The target was a DUF4468 domain-containing protein from Flavobacterium: MQKVFSLLCFFIIFTGHAQAPVLELTPKGFDAVEGTIPTTANEKLIELSKMWAAETNLRIKGYDASNVTSNSMVISAFKKNAFFLRNKGETFNYNIAYSMKLSFHGNYYSLHFVVNDIYTANDVIVKYKLPDYFDNDGDLKDGYDTLKPSLERSVNEIVRSYHNFLVNYR

The starting design was an 86-residue minibinder: MSLEEKVREIVAEVFAEELSEEEQEEANLFVHELKGIIIIRVKNESMAEKLKNRIEEKIKEELGNVEVKVQTFEQSREYMKWLLEQ

Backbone model:
Amino acid sequence: MQKVFSLLCFFIIFTGHAQAPVLELTPKGFDAVEGTIPTTANEKLIELSKMWAAETNLRIKGYDASNVTSNSMVISAFKKNAFFLRNKGETFNYNIAYSMKLSFHGNYYSLHFVVNDIYTANDVIVKYKLPDYFDNDGDLKDGYDTLKPSLERSVNEIVRSYHNFLVNYR
Amino acid sequence: MSLEEKVREIVAEVFAEELSEEEQEEANLFVHELKGIIIIRVKNESMAEKLKNRIEEKIKEELGNVEVKVQTFEQSREYMKWLLEQ
């Protein structure tokens, strides 16, 4: 899948504040997206992103800010009940460890959402990574049809929360 | 290693020594690296009083003269907002 094509579809100019970018799951995970925001100094965007992370994660193990430069950073965090699968009518919830790789450009940011690890509801690590749920044709393997919609919902909720924080912090 | 990464390691050690597992789920931190300000954020004033001297002492010992505050989530939210408006 070509990232440039998907990225161009997400840039819409509005008379008000821009809407949060929408992320779509592919066999290789999520493509990088861009979010348009009011012009803000990159140093302030970094500190706002740290504040968002601290307010969203209430425990010392809930997030980690790393690789901070003058215009970029990584937020790593944990999401309970990020997606679910069904087996014989029963629902099984899964948690994820993820990273938000951010770069800041004043009036927009670039975000790459990466699922690092998957855990069962009891926080036992799952050996499968996201690509392992897709077949060679890029379709979800049998039994995993709820993965894409439920994970996309969780990831887009996280990204929307982040975007709205940056836009509405006044 | 960034200031925040160093502080996180120190604070995690103090939390393990002084807090129950449940209490550790009710605390985090915010680091303003450019100003060298560290805010340890806790659920209530009782936790803040419990941790203040130990954390300030350990951070001073390991990182030197860095400004450290131990505040409730509510207090720290107002202070962080003020810092970001400067």

The site on the target combined a helical face, including Glu47, Lys50, Met51, Ala54 and Glu55, with a loop running from Asn57 to Tyr63 and the strand residue Asp64. Tyr169 lay at one edge. The binder set its first two helices against the loop, its first strand along both loop and helical face, and its fourth helix over target Met51 and Glu55. Every structure and binding outcome here was computed, and none was measured.

Adding R8K/F30Y to the starting design was predicted to make binding tighter. On the first strand, Tyr30 kept phenylalanine's packing against target Lys50 and Met51, while its hydroxyl allowed a hydrogen bond to Glu47. In the first helix, Lys8 preserved the salt bridge to target Asp64 and the bond to the Tyr63 backbone, giving up the one to Ile60. The new hydroxyl was a plausible contributor, although neither change was tried alone. This mutant became the running best.

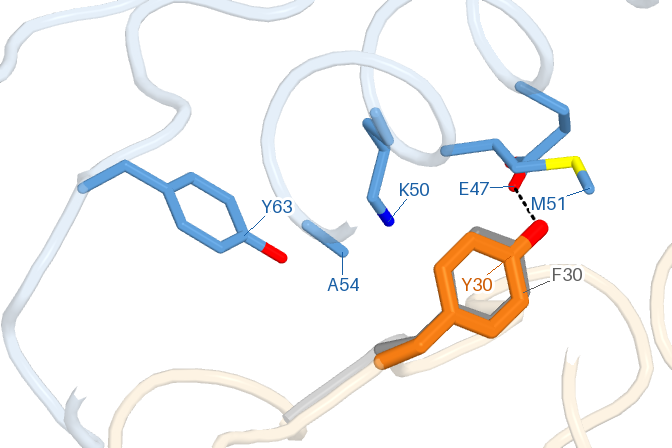
F30Y is shown with target Glu47, Lys50, Met51, Ala54 and Tyr63, with the old side chain gray, the new one orange and the target's residues blue. Here and below, any dashes link polar atoms that lie close in one sampled model; the text counts only contacts that most of the models share.

Due to E4I/E25P/L29M, the modelled interaction was undermined. Binder Glu4 and Glu25, in the first and second helices, had formed salt bridges with target Lys50 and Arg59, which neither isoleucine nor proline could do. On the strand, Met29 lost leucine's contacts with target Ile60 and Tyr63 and only grazed Ala54. Any of these losses could have mattered, and the running best stayed as it was.

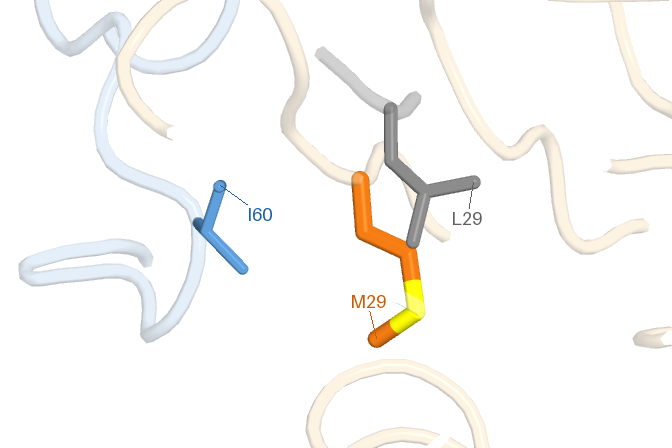
L29M is shown with target Ile60.

With F15K/E25D/R41S, predicted recognition of the target deteriorated sharply. No reliable pose emerged, so only the old contacts offered clues. Phe15 in the binder's first helix had covered target Ile60, and Glu25 had paired with Arg59. Arg41, on the second strand, had bound both target Glu55 and the Ala54 backbone. Lysine put a charge at a hydrophobic contact and serine lacked arginine's charge and reach, whereas aspartate at least remained acidic.

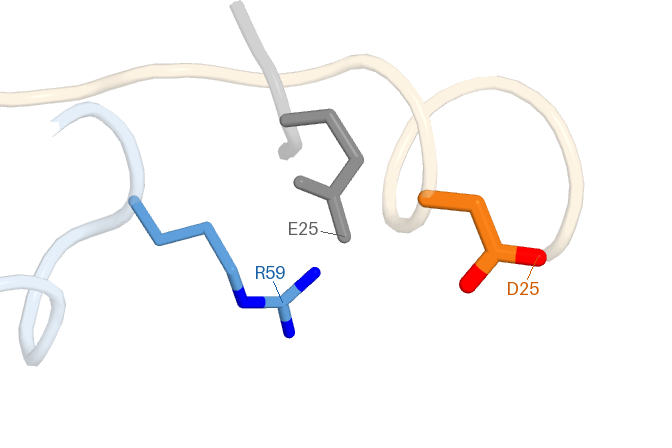
E25D is shown with target Arg59, with the mutant laid onto the earlier design's pose.

When Q24D/R77W was present, the binder's expected hold loosened greatly, again without a trustworthy pose. Gln24 in the second helix had only brushed target Arg59, but Arg77 in the fourth had made a salt bridge with Glu55. Replacing that charge with a bulky, neutral ring seemed the likelier cause.

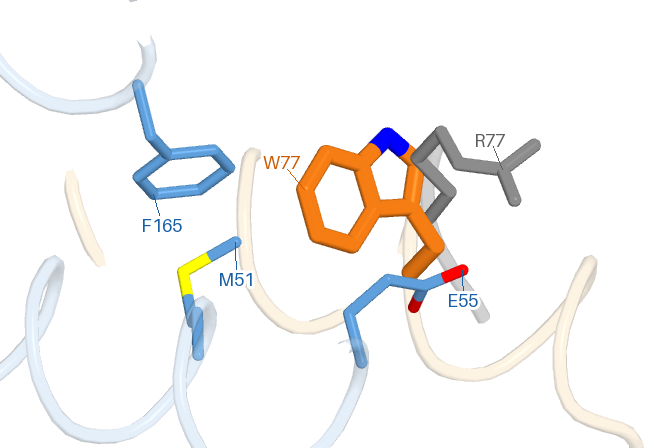
R77W is shown with target Met51, Glu55 and Phe165.

The effect of K8W/H32N was to lower predicted affinity. Trp8 lay against target Lys61, Gly62 and Tyr63, replacing lysine's bonds to Asp64 and the Tyr63 backbone. Asn32, on the first strand, added a hydrogen bond to target Glu47, where histidine had only packed. However, the pose shifted, and binder Val11 and Phe15 left target Ile60. The new contacts apparently did not repay those losses.

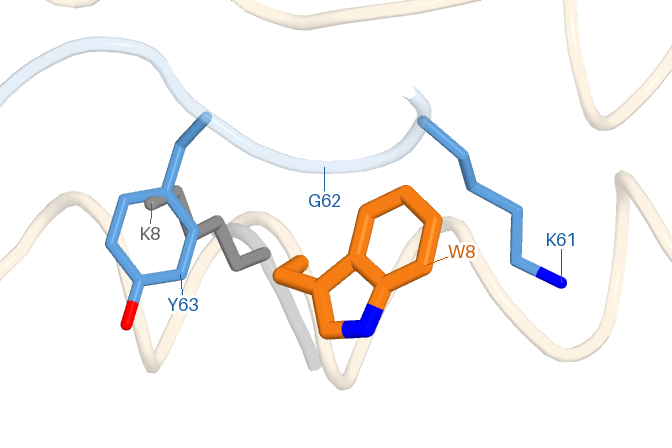
K8W is shown with target Lys61, Gly62 and Tyr63, with the old binder laid onto the new pose.

Adding E25D alone made computed binding tighter. Asp25 kept both the packing and the salt bridge with target Arg59, and binder Glu21, a turn away in the same helix, gained a salt bridge to it too. The shorter side chain may have let the two acids share the arginine. The change was carried forward. It also suggested that the earlier F15K/E25D/R41S mutant had suffered from its other changes, showing how a group can conceal a useful member.

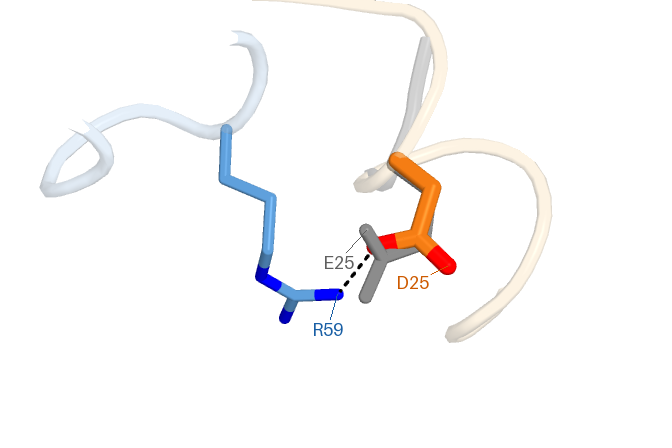
E25D is shown with target Arg59.

Due to E4D/A27W/E33D, the predicted interaction was severely undermined. Asp4 lost the salt bridge to target Lys50. Asp33, in a loop, picked one up, but also sat near the like charge of Glu47. In the loop before the first strand, Ala27 had bonded backbone to backbone with target Arg59, whereas Trp27 rested on Lys61. Binder Val11 and Phe15 again lost Ile60, perhaps because the large ring prevented a close approach.

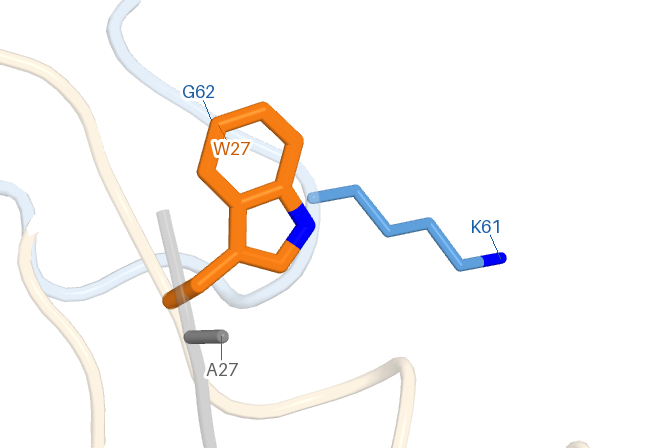
A27W is shown with target Lys61 and Gly62, with the old binder laid onto the new pose.

Once K8L/Q24I was made, modelled recognition deteriorated badly. Leu8 touched target Lys61 and Gly62, but its side chain could not donate a hydrogen bond to the Tyr63 backbone. Ile24 made no lasting contact where glutamine had made little. As with Trp8, the pose moved and binder Val11 and Phe15 came off Ile60, suggesting that a long, basic side chain at position 8 helped to position the first helix.

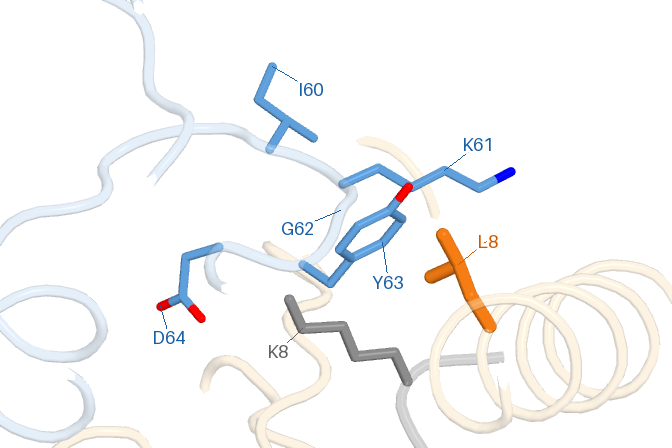
K8L is shown with target Ile60, Lys61, Gly62, Tyr63 and Asp64.

With N28W/R41H present, the predicted hold became far looser, and no dependable pose was found. On the first strand, Asn28 had hydrogen-bonded to the backbone of target Ala54 and Asn57 while nestling against Leu58 and Arg59. Tryptophan could hardly copy that compact arrangement. Histidine, shorter than arginine and usually neutral, was also a poor substitute for Arg41 opposite target Glu55.

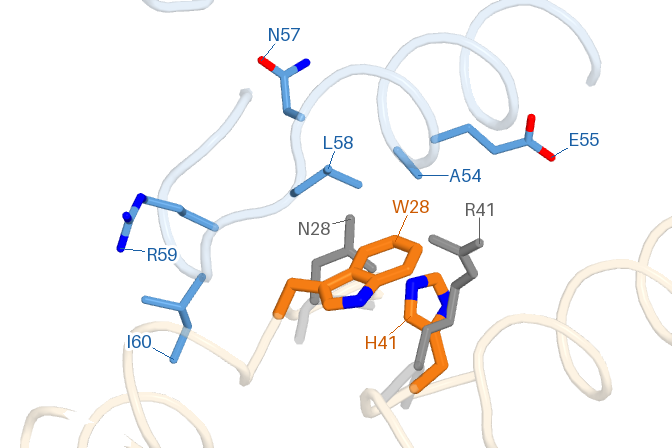
N28W and R41H are shown with target Ala54, Glu55, Asn57, Leu58, Arg59 and Ile60.

L34K, on its own, lowered computed affinity. In the running best, this loop leucine had no stable contact, and lysine gained a salt bridge to target Glu43. Yet binder Glu21 and Ala27 lost their bonds to Arg59, and Leu84 lost its packing on Lys44. An ion pair at the edge of the site was apparently worth less than the contacts it disturbed.

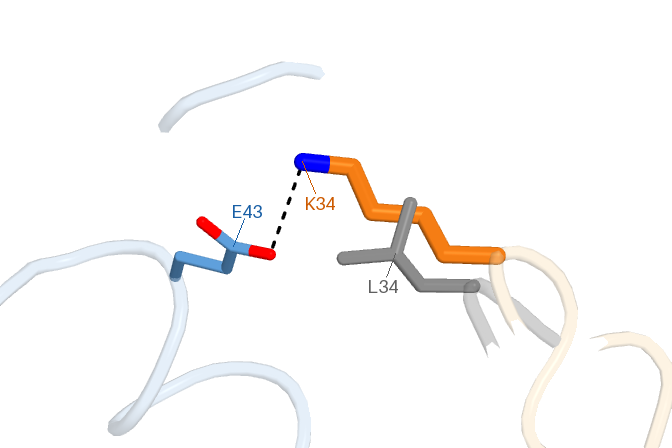
L34K is shown with target Glu43.

Adding V11W/A27W was expected to make binding much weaker. Val11 in the first helix had packed on target Ile60, while Trp11 found no consistent partner. Trp27 again lost the backbone bond to Arg59 and only skimmed the target's loop. Binder Phe15, Glu21 and Asp25 also lost contacts with that loop, which seemed to leave little room for added bulk at these positions.

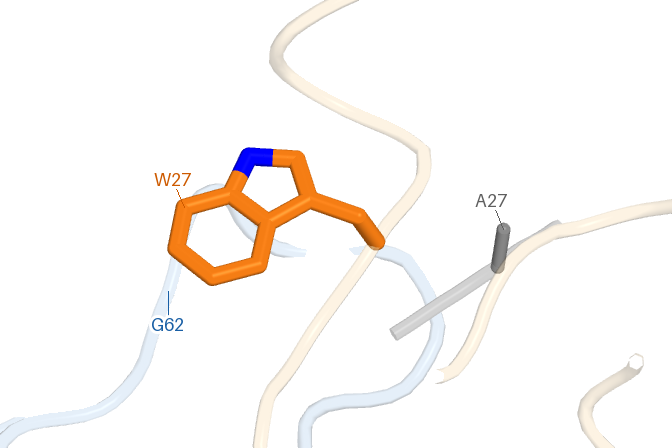
A27W is shown with target Gly62.

Due to L29I/L84I, the modelled interaction was reinforced. Ile29 retained leucine's packing on target Ile60 and its backbone bond to Tyr63, and its branched shape is generally well suited to strands. Near the end of the fourth helix, Ile84 kept target Lys44, Leu48 and Met51 and added Glu47. Binder Lys8 and Lys81 gained packing on Ile60 and Met51, respectively, though Asp25 lost its packing on Arg59. These changes of shape at constant size probably refined the fit, and both entered the running best.

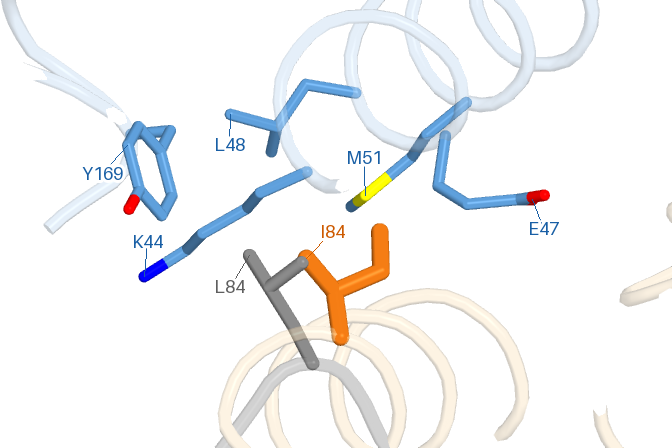
L84I is shown with target Lys44, Glu47, Leu48, Met51 and Tyr169.

With E4F/F73L/E85D, predicted recognition improved. Phe4 exchanged the salt bridge to target Lys50 for packing on Tyr63 and Asp64, so that bridge had been dispensable in this setting. In the fourth helix, Leu73 met target Leu58 as phenylalanine had. Asp85 kept glutamate's salt bridge to Lys44 and also packed against and hydrogen-bonded to Tyr169. Binder Ala27 gained a backbone bond to Ile60. The credit could not be divided, and all three changes were kept.

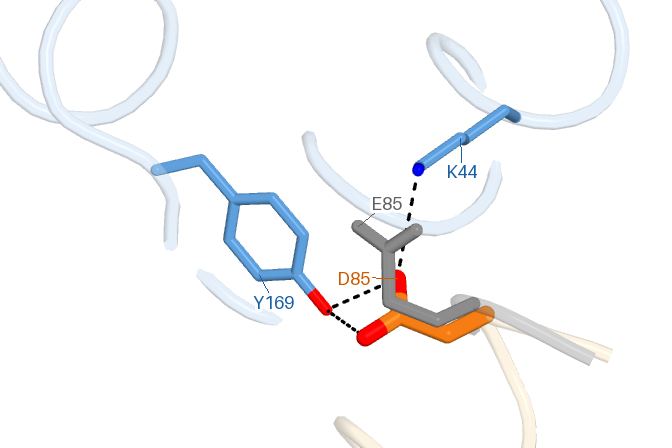
E85D is shown with target Lys44 and Tyr169.

When K8R/D25Y/R41K was present, the computed hold loosened drastically. Arg8 reproduced lysine's contacts, so the trouble more likely lay elsewhere. Tyr25 still packed on target Arg59 but could not form a salt bridge. Lys41, despite its positive charge, scarcely reached Ala54 and Glu55, suggesting a need for arginine's longer, forked side chain. Binder Asn28 and Ile29 also lost packing against the target's loop.

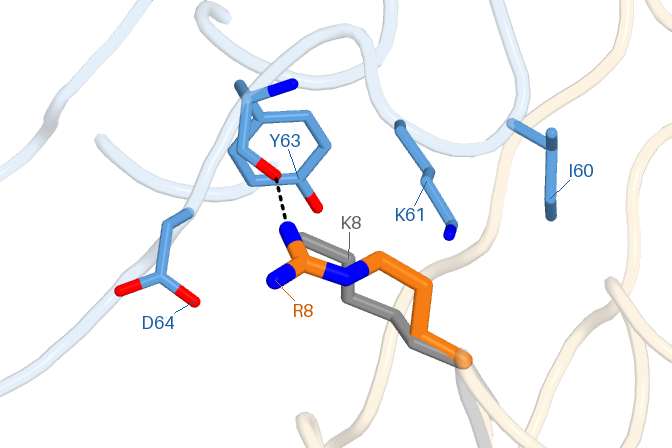
K8R is shown with target Ile60, Lys61, Tyr63 and Asp64.

F4Y/R77E greatly lowered predicted affinity. Tyr4 kept phenylalanine's packing, extended it to target Ala65 and added a hydrogen bond to the Tyr63 backbone. Glu77, however, replaced a salt bridge to target Glu55 with a pair of neighboring negative charges. That repulsion probably outweighed anything tyrosine offered, in keeping with the earlier mutant that had removed Arg77.

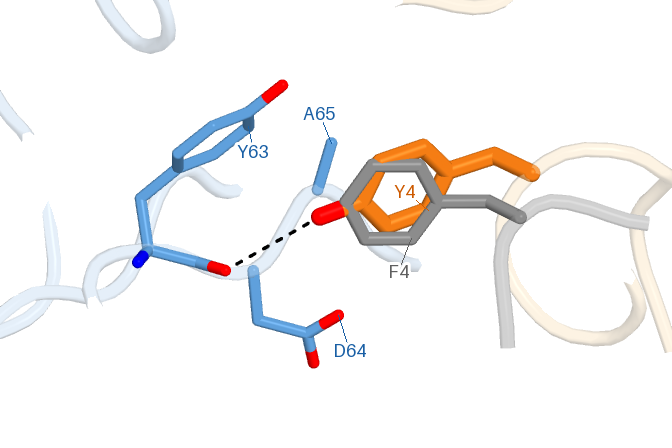
F4Y is shown with target Tyr63, Asp64 and Ala65.

The best design overall carried E4F/R8K/E25D/L29I/F30Y/F73L/L84I/E85D. It was predicted to bind far better than the start, with a confidently modelled interface.

Its sequence was: MSLFEKVKEIVAEVFAEELSEEEQDEANIYVHELKGIIIIRVKNESMAEKLKNRIEEKIKEELGNVEVKVQTLEQSREYMKWLIDQ

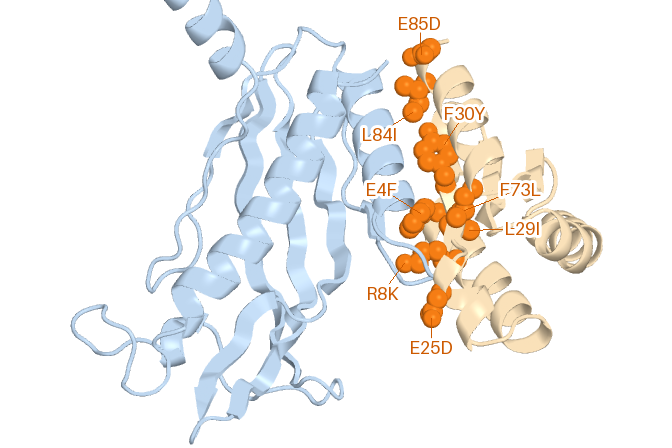
The whole final complex is shown with the target pale blue, the binder pale orange and the side chains that differ from the start as orange spheres.

The predictions favored a close fit to the target's loop. Target Ile60 was covered by hydrophobic binder residues Val11, Phe15 and Ile29, while a small Ala27 and a compact, polar Asn28 bonded to the target's backbone. They also favored complementary charges: Lys8 facing target Asp64, Glu21 and Asp25 around Arg59, Arg41 and Arg77 facing Glu55, and Asp85 by Lys44 and Tyr169. Elsewhere, the preferred binder had Phe4 on target Tyr63, Tyr30 across Glu47, Lys50 and Met51, Leu73 on Leu58, and Ile84 against Leu48 and Met51.

The predictions disfavored mutants with hydrophobic residues at binder position 8, tryptophan at 11, 27 or 28, no acid at 25, or either arginine replaced at 41 or 77, though these changes were only seen in combinations. Above all, they favored keeping the contacts around target Glu55, Arg59 and Ile60 over trading them for new ones at the margins.